# Fitting a minibinder to a lysine-rimmed hydrophobic patch

The site posed a problem of mixed chemistry: a hydrophobic patch ringed by lysines and arginines, asking a binder to cover a greasy surface while accommodating flexible positive charges. It belongs to a bacterial methylated-DNA-[protein]-cysteine S-methyltransferase DNA binding domain-containing protein. All structures and binding changes here were computed, and none was measured.

Target: MREKKSWRDKLADDKGLPKVERITEKMSKRWGKGTVVIPAPREVNELMRKVPRGKLVTINEIRKTLARRHGATIGCPITTGIFAWISAGAAAEDESEGIKRFTPYWRTLKSGGELNPKYPGGVEGQKVRLESEGHTVITKGKRFFVNNYEKDLVNL

Starting 70-residue minibinder: PSPETRELIELIIAEQEVAAKVLVAYGATEEEENAALQDILMPHIDELSGDVMIFLIDKFSEILNIYRNQ

This is the structural model for those sequences.
Amino acid sequence: MREKKSWRDKLADDKGLPKVERITEKMSKRWGKGTVVIPAPREVNELMRKVPRGKLVTINEIRKTLARRHGATIGCPITTGIFAWISAGAAAEDESEGIKRFTPYWRTLKSGGELNPKYPGGVEGQKVRLESEGHTVITKGKRFFVNNYEKDLVNL
Amino acid sequence: PSPETRELIELIIAEQEVAAKVLVAYGATEEEENAALQDILMPHIDELSGDVMIFLIDKFSEILNIYRNQ
Repeated sequence: MREKKSWRDKLADDKGLPKVERITEKMSKRWGKGTVVIPAPREVNELMRKVPRGKLVTINEIRKTLARRHGATIGCPITTGIFAWISAGAAAEDESEGIKRFTPYWRTLKSGGELNPKYPGGVEGQKVRLESEGHTVITKGKRFFVNNYEKDLVNL
Repeated sequence: PSPETRELIELIIAEQEVAAKVLVAYGATEEEENAALQDILMPHIDELSGDVMIFLIDKFSEILNIYRNQ
């Protein structure tokens, strides 16, 4: 049984990325035609770190910025999501060790302004951080959203 | 790829098949499909290269298309 890497070690493993690939016919039914960038983990982390207090992004803003940076049609939603999750895990490790400028992962939301329950502290912990920054978090069943999130989106 | 990597790929594809069947039957959104693949890949992320991830992403698209066309 292999030992799992720490979140920081996962973030540091570039995996031979980034790569820009042509969208295959199989993928084009969902993604349209053109190219897709599969980002490096640290590229996603860098963009998440750029979101200042009181501002937000969704994963889609990160994907758009990656596409523009690499001259691709779209950013890969699969890997961008995985690497944002890894970045959040690494930030929690940094925080636990007393590092002060850790990645502010609670400012990165799912599509539609939804809190990602997989990030450290879960939706309740993220709600506390978001509300301390002036946002209003609402619930719809078990799902948590930043109310009117669009007004606070940052340009990356 | 190594024999261990080939075994891991086969495991992941089997998980993709199970997930894809359910997702298509429920009329899942693209976002739900993406989240499902993220959940499948994350436990194995340490052992996956970027090239293997790209392959598995393309494979999931193929599997979804097969179930949609039934």

The binder's second and third helices lay across target I78, I82 and their neighbours. Each variant was built on, and compared with, the current lead, initially this design.

## E31→Q, E33→T, E47→Q and E62→N

Neutralizing these four binder glutamates left predicted binding about the same. Salt bridges from positions 33 and 62 to target R30 and K26 disappeared, while binder E30 formed one with R30, perhaps compensating. The mutations were not kept.

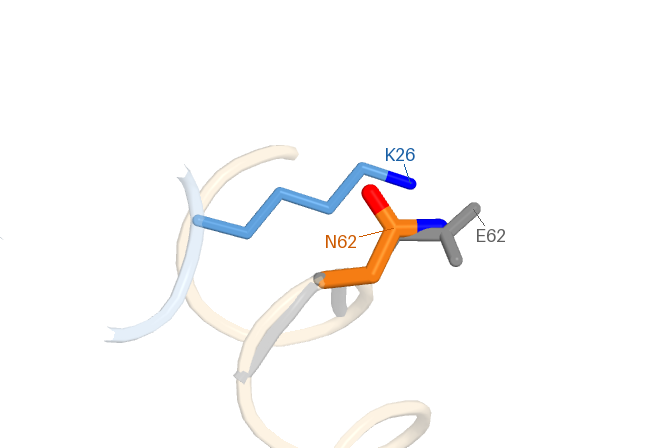
E62→N beside target K26, with the old side chain gray, the new one orange and target residues blue. These views use one predicted model apiece and draw its polar contacts as dashes; the discussion ignores those that don't recur across predictions.

## Q38→Y

With Q38→Y, the binder was predicted to bind much more weakly. Glutamine had hydrogen-bonded to the backbone of target P77 and packed against I78, G81 and I82. Tyrosine reached W85 but lost P77 and I78, suggesting that its rigid ring fitted poorly against this helix.

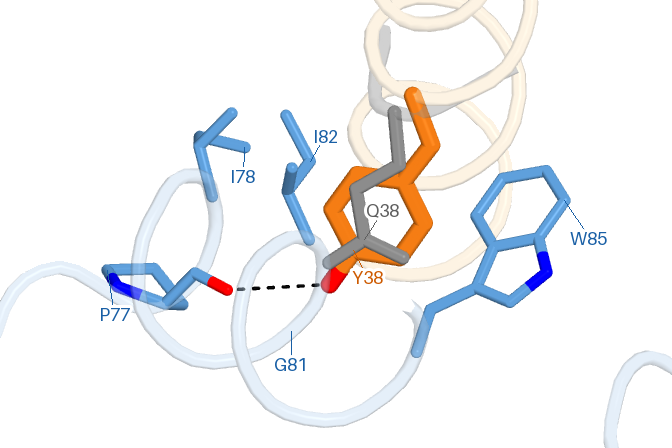
Q38→Y with target P77, I78, G81, I82 and W85.

## A35→D

A35→D was predicted to bind more tightly and became the current lead. Alanine had only grazed target K118, whereas aspartate formed a salt bridge with K110. A polar group plausibly suited this basic rim, even though binder E31 lost its hydrogen bond to target S111.

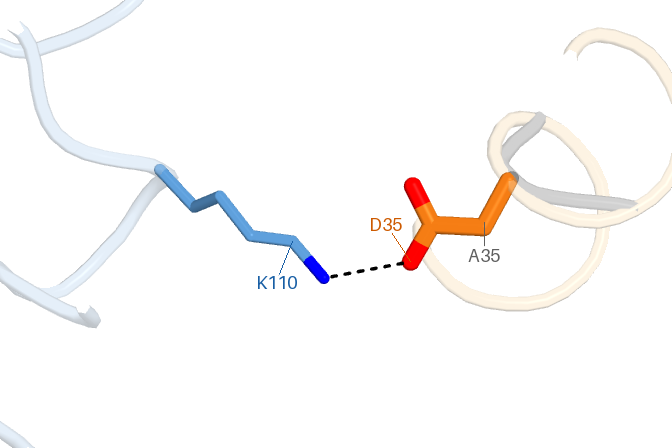
A35→D beside target K110.

## E33→M, D46→E, L48→G and N65→R

This combination was predicted to bind far more weakly, and no reliable complex emerged. In the lead, binder D46 had engaged target K5 and K10, and the backbone of loop residue L48 had bonded to target K15. Lengthening the acid or loosening the loop may have disturbed that region, but no mutation could be singled out.

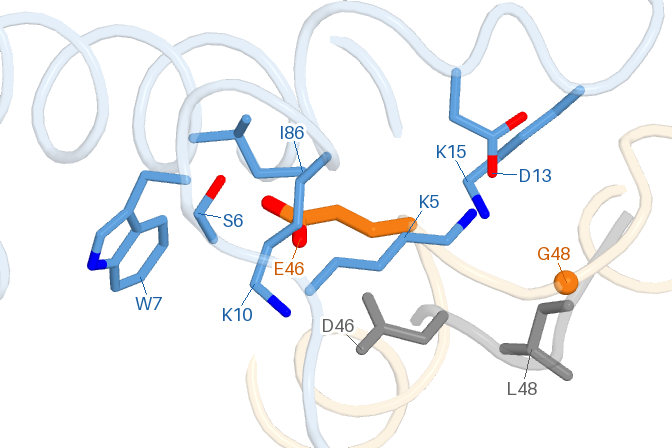
D46→E and L48→G laid onto the earlier design's pose, near target K5, W7, K10 and K15.

## S61→W

Predicted binding hardly moved with S61→W. Tryptophan retained serine's contacts with target K26 and M27 and added R30 and W31, yet covering more surface brought no evident benefit, and it was not kept.

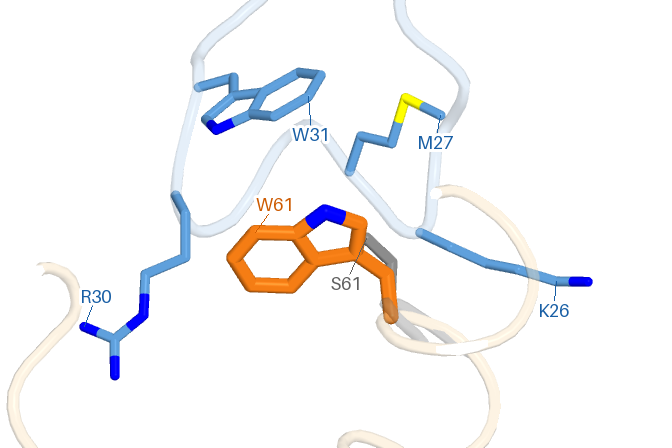
S61→W with target K26, M27, R30 and W31.

## A14→K, D58→E, S61→M and N65→D

Together these mutations were predicted to bind more tightly, and all were carried forward. Binder E58 exchanged polar contacts with target T24 and K26 for packing against M27, while M61 lay against M27 and R30. D65 lost a hydrogen bond to the target K26 backbone, and K14 stayed clear of the interface. Better coverage of M27 may explain the gain, though no mutation was isolated.

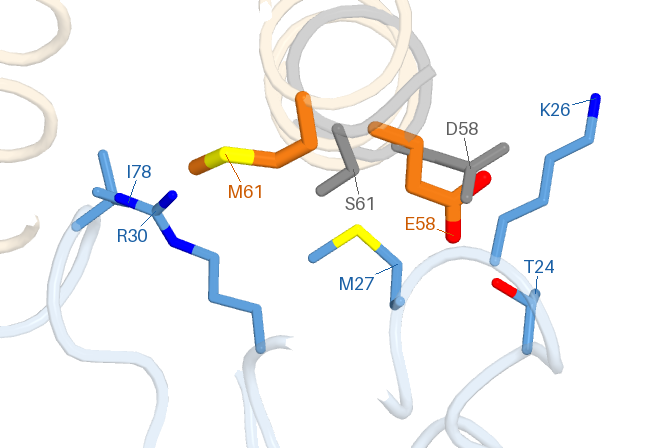
S61→M and D58→E with target T24, K26, M27, R30 and I78.

## E30→L

E30→L made no appreciable difference to predicted binding. Leucine still rested against target R30, although the hydrogen bonds from binder positions 30 and 34 to that arginine were lost. They appeared dispensable, and the lead stood.

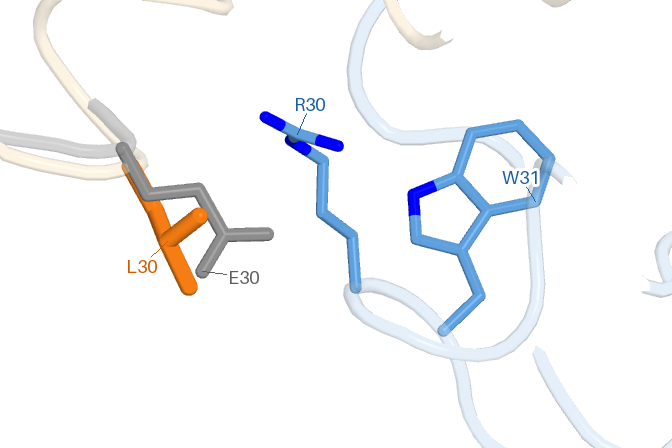
E30→L beside target R30 and W31.

## L37→V, Q38→E, G50→F and I57→A

This variant was predicted to bind much more weakly. Binder E38 gained a salt bridge to target K118 but left P77 and I78, and A57 no longer reached W31. F50 touched target L17 but lacked glycine's backbone hydrogen bond to K15. Thinner packing around I78, where V37 was also smaller, probably contributed.

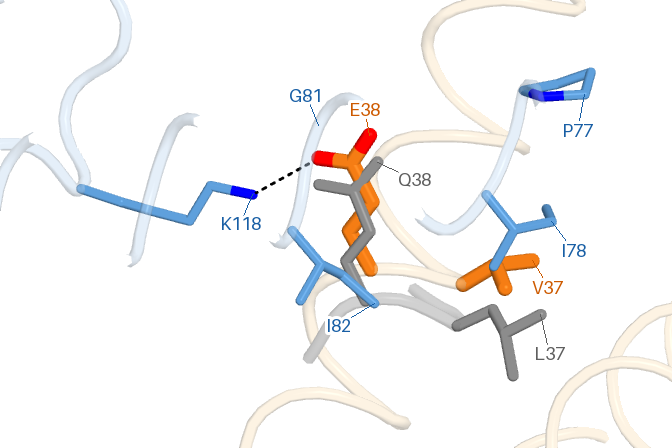
Q38→E and L37→V with target P77, I78, G81, I82 and K118.

## D35→T

D35→T was predicted to bind about as tightly as the lead, which kept its aspartate. Threonine only brushed target K110 and K118, while binder Q38 gained a hydrogen bond to the target I78 backbone. The salt bridge alone therefore seemed insufficient to explain aspartate's advantage over alanine.

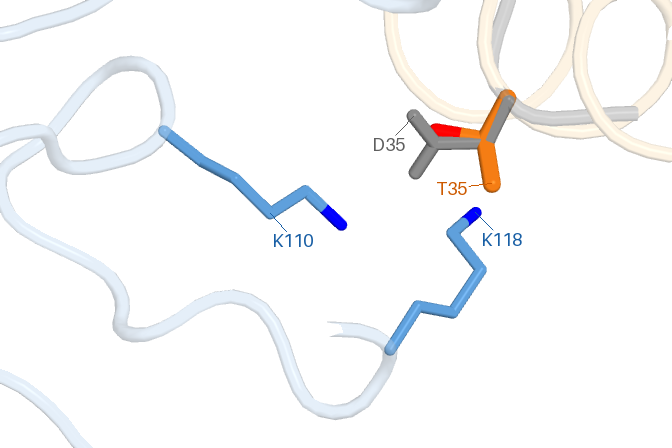
D35→T with target K110 and K118.

## E30→D, M53→K, E58→Y and L64→I

Far weaker binding was predicted for this set. Binder Y58 gained contacts around target T24 and W31, but positions 53 and 45 both lost hold of target K15. M53→K was a reasonable suspect, since it put a positive charge against target F83 in an already basic neighbourhood.

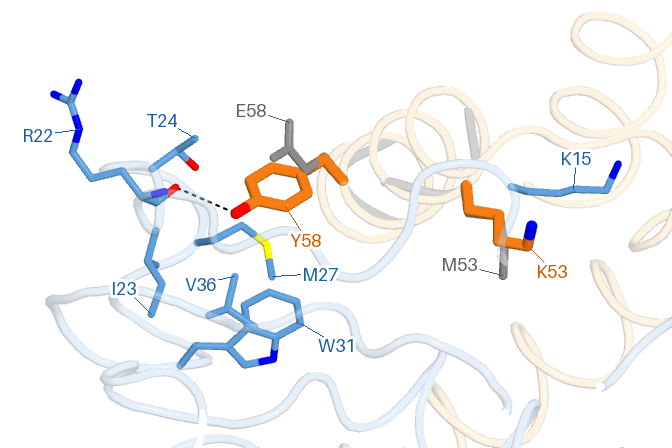
E58→Y and M53→K near target K15, R22, T24, M27 and W31.

## D35→Q, D39→N, M42→I and L64→I

These mutations left predicted binding essentially unchanged and were set aside. Binder Q35 hydrogen-bonded to target K110, while N39 lost the K118 salt bridge. I42 traded target W7 and I86 for I82 and kept W85, apparently preserving enough hydrophobic cover.

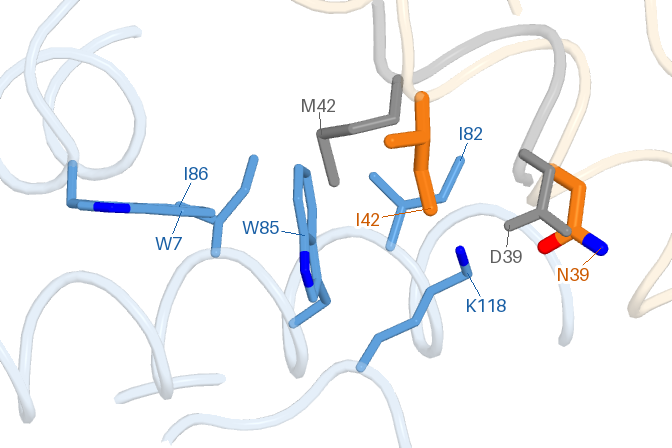
M42→I and D39→N with target W7, I82, W85, I86 and K118.

## N34→D

For N34→D, the prediction was again no real change. The hydrogen bond to target R30 became a salt bridge, and packing on P77 and I78 persisted. Binder Q38 lost its bond to the target P77 backbone, possibly offsetting any gain. Asparagine stayed.

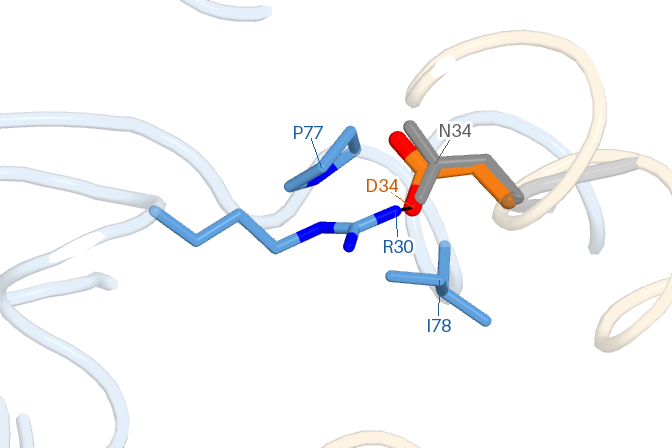
N34→D with target R30, P77 and I78.

## Q38→N, L41→D, D46→E and L64→V

The resulting binder was predicted to bind far more weakly, with no dependable placement on the target. Binder Q38 and L41 had both covered target I82, and a charge there would probably be costly to bury. D46→E had also appeared in the earlier variant that could not be placed, so blame remained uncertain.

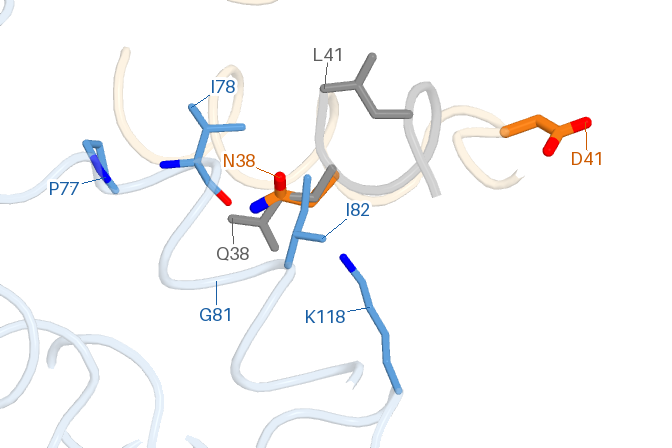
Q38→N and L41→D laid onto the earlier design's pose, with target P77, I78, G81, I82 and K118.

## E31→D, Q38→L, E47→F and E58→F

This variant's predicted binding was comparable to the lead's, and it was not adopted. Binder F47 packed against target R2, and F58 added W31. L38, like tyrosine, left target P77 and I78 and reached W85. That suggested tyrosine's bulk had mattered more than the missing hydrogen bond, unless the new phenylalanines compensated here.

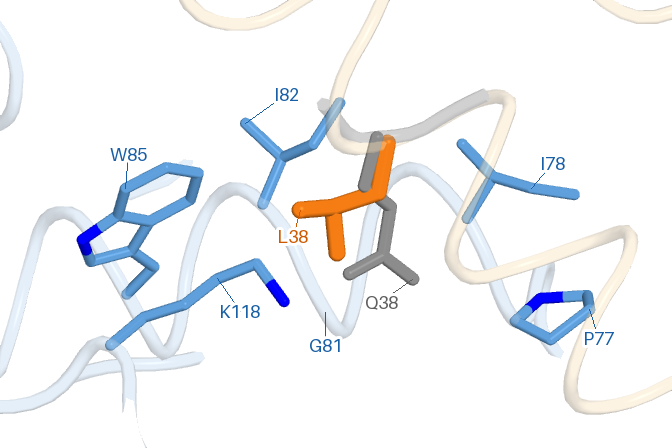
Q38→L with target P77, I78, G81, I82, W85 and K118.

## E30→D

On its own, E30→D was neutral for predicted binding and was dropped. The shorter acid preserved the packing and backbone hydrogen bond with target R30, making it an unlikely sole cause of the earlier loss alongside M53→K.

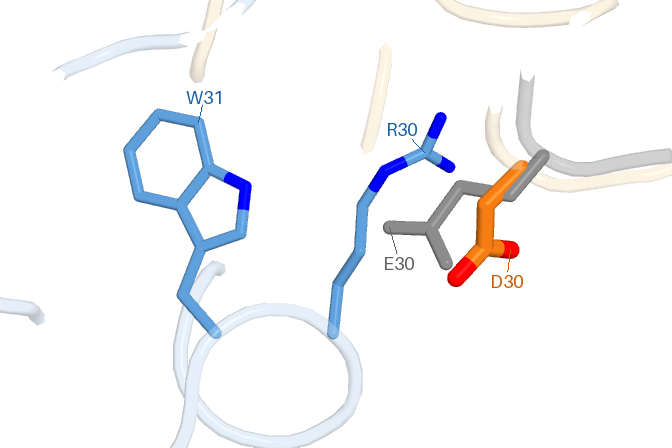
E30→D beside target R30 and W31.

## M61→I

M61→I was predicted to bind neither more tightly nor more weakly. Isoleucine touched target M27 and R30 just as methionine had, so branching seemed tolerated. The lead retained methionine.

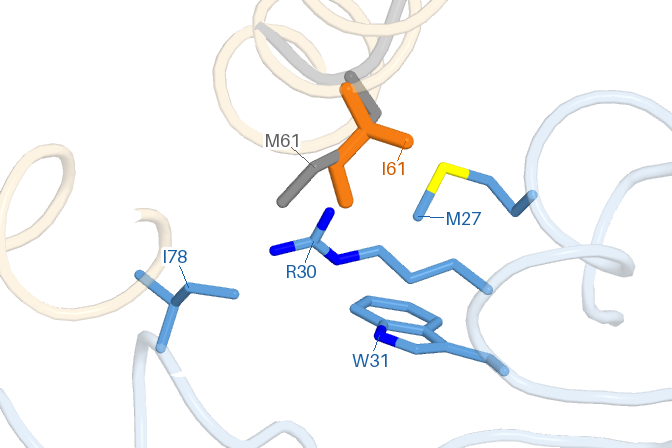
M61→I with target M27, R30, W31 and I78.

## I12→T, E17→K, E31→K and M61→S

Predicted binding stayed level with these mutations, which were not kept. Binder positions 12 and 17 lay outside the interface. K31 formed a salt bridge with target E114 and bonded to the S111 backbone, but approached positively charged R143. S61 lost target R30, so gains and losses may have cancelled.

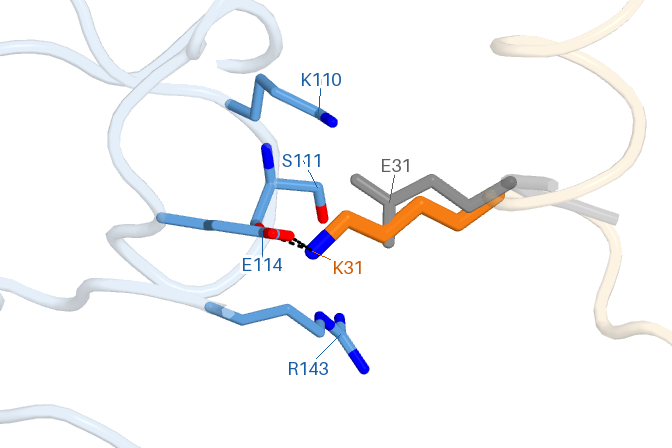
E31→K with target K110, S111, E114 and R143.

## E30→R, E31→Y, N34→R and D46→N

This set was predicted to bind about as well as the lead and did not replace it. Binder R34 still packed on target P77 and I78, despite nearing R63. N46 hydrogen-bonded to target K10 in place of the salt bridge, while binder D65 paired with target R30. Considerable charge rearrangement seemed tolerable around the rim.

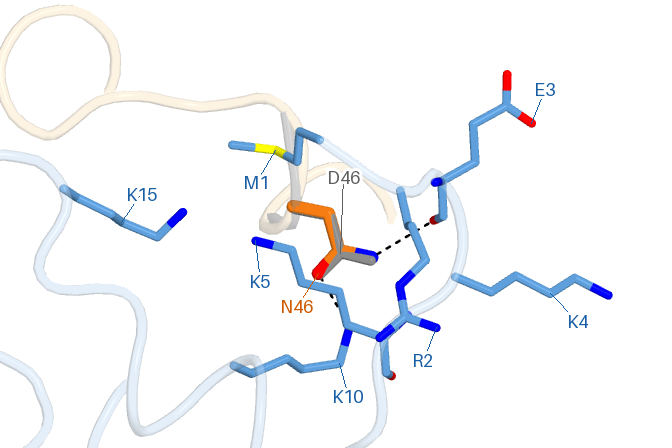
D46→N near target R2, E3, K5, K10 and K15.

## What the predictions favor

The best design combined A35→D with A14→K, D58→E, S61→M and N65→D. It was predicted to bind much more tightly than the start, with a confidently modelled interface.

Final sequence: PSPETRELIELIIKEQEVAAKVLVAYGATEEEENDALQDILMPHIDELSGDVMIFLIEKFMEILDIYRNQ

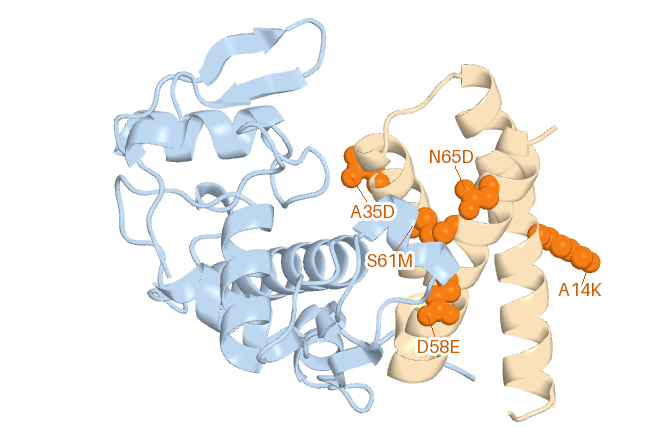
The final complex, with the target pale blue, the binder pale orange and side chains that differ from the start as orange spheres.

The predictions favor continuous hydrophobic cover: binder L37, L41, I45 and I57 over target I78 and I82, M42 against W85, and M53 against F83. Glutamine suited binder position 38, with leucine tolerated in combination. Keeping L48 and G50 preserved backbone bonds to target K15.

At the rim, the predictions favor a polar residue at binder position 35 and a short polar one at 46. E58 and M61 beside target M27 belonged to a favorable combination, although both were replaceable. Binder positions 30, 31 and 34 accepted varied chemistry, and extra salt bridges or aromatic contacts did not reliably help.

The clearest mutation to avoid was Q38→Y. Less certainly, because they were only tested in groups, the predictions disfavor charges at binder positions 41 and 53, smaller side chains at 37 and 57, glutamate at 46, and changes to L48 or G50.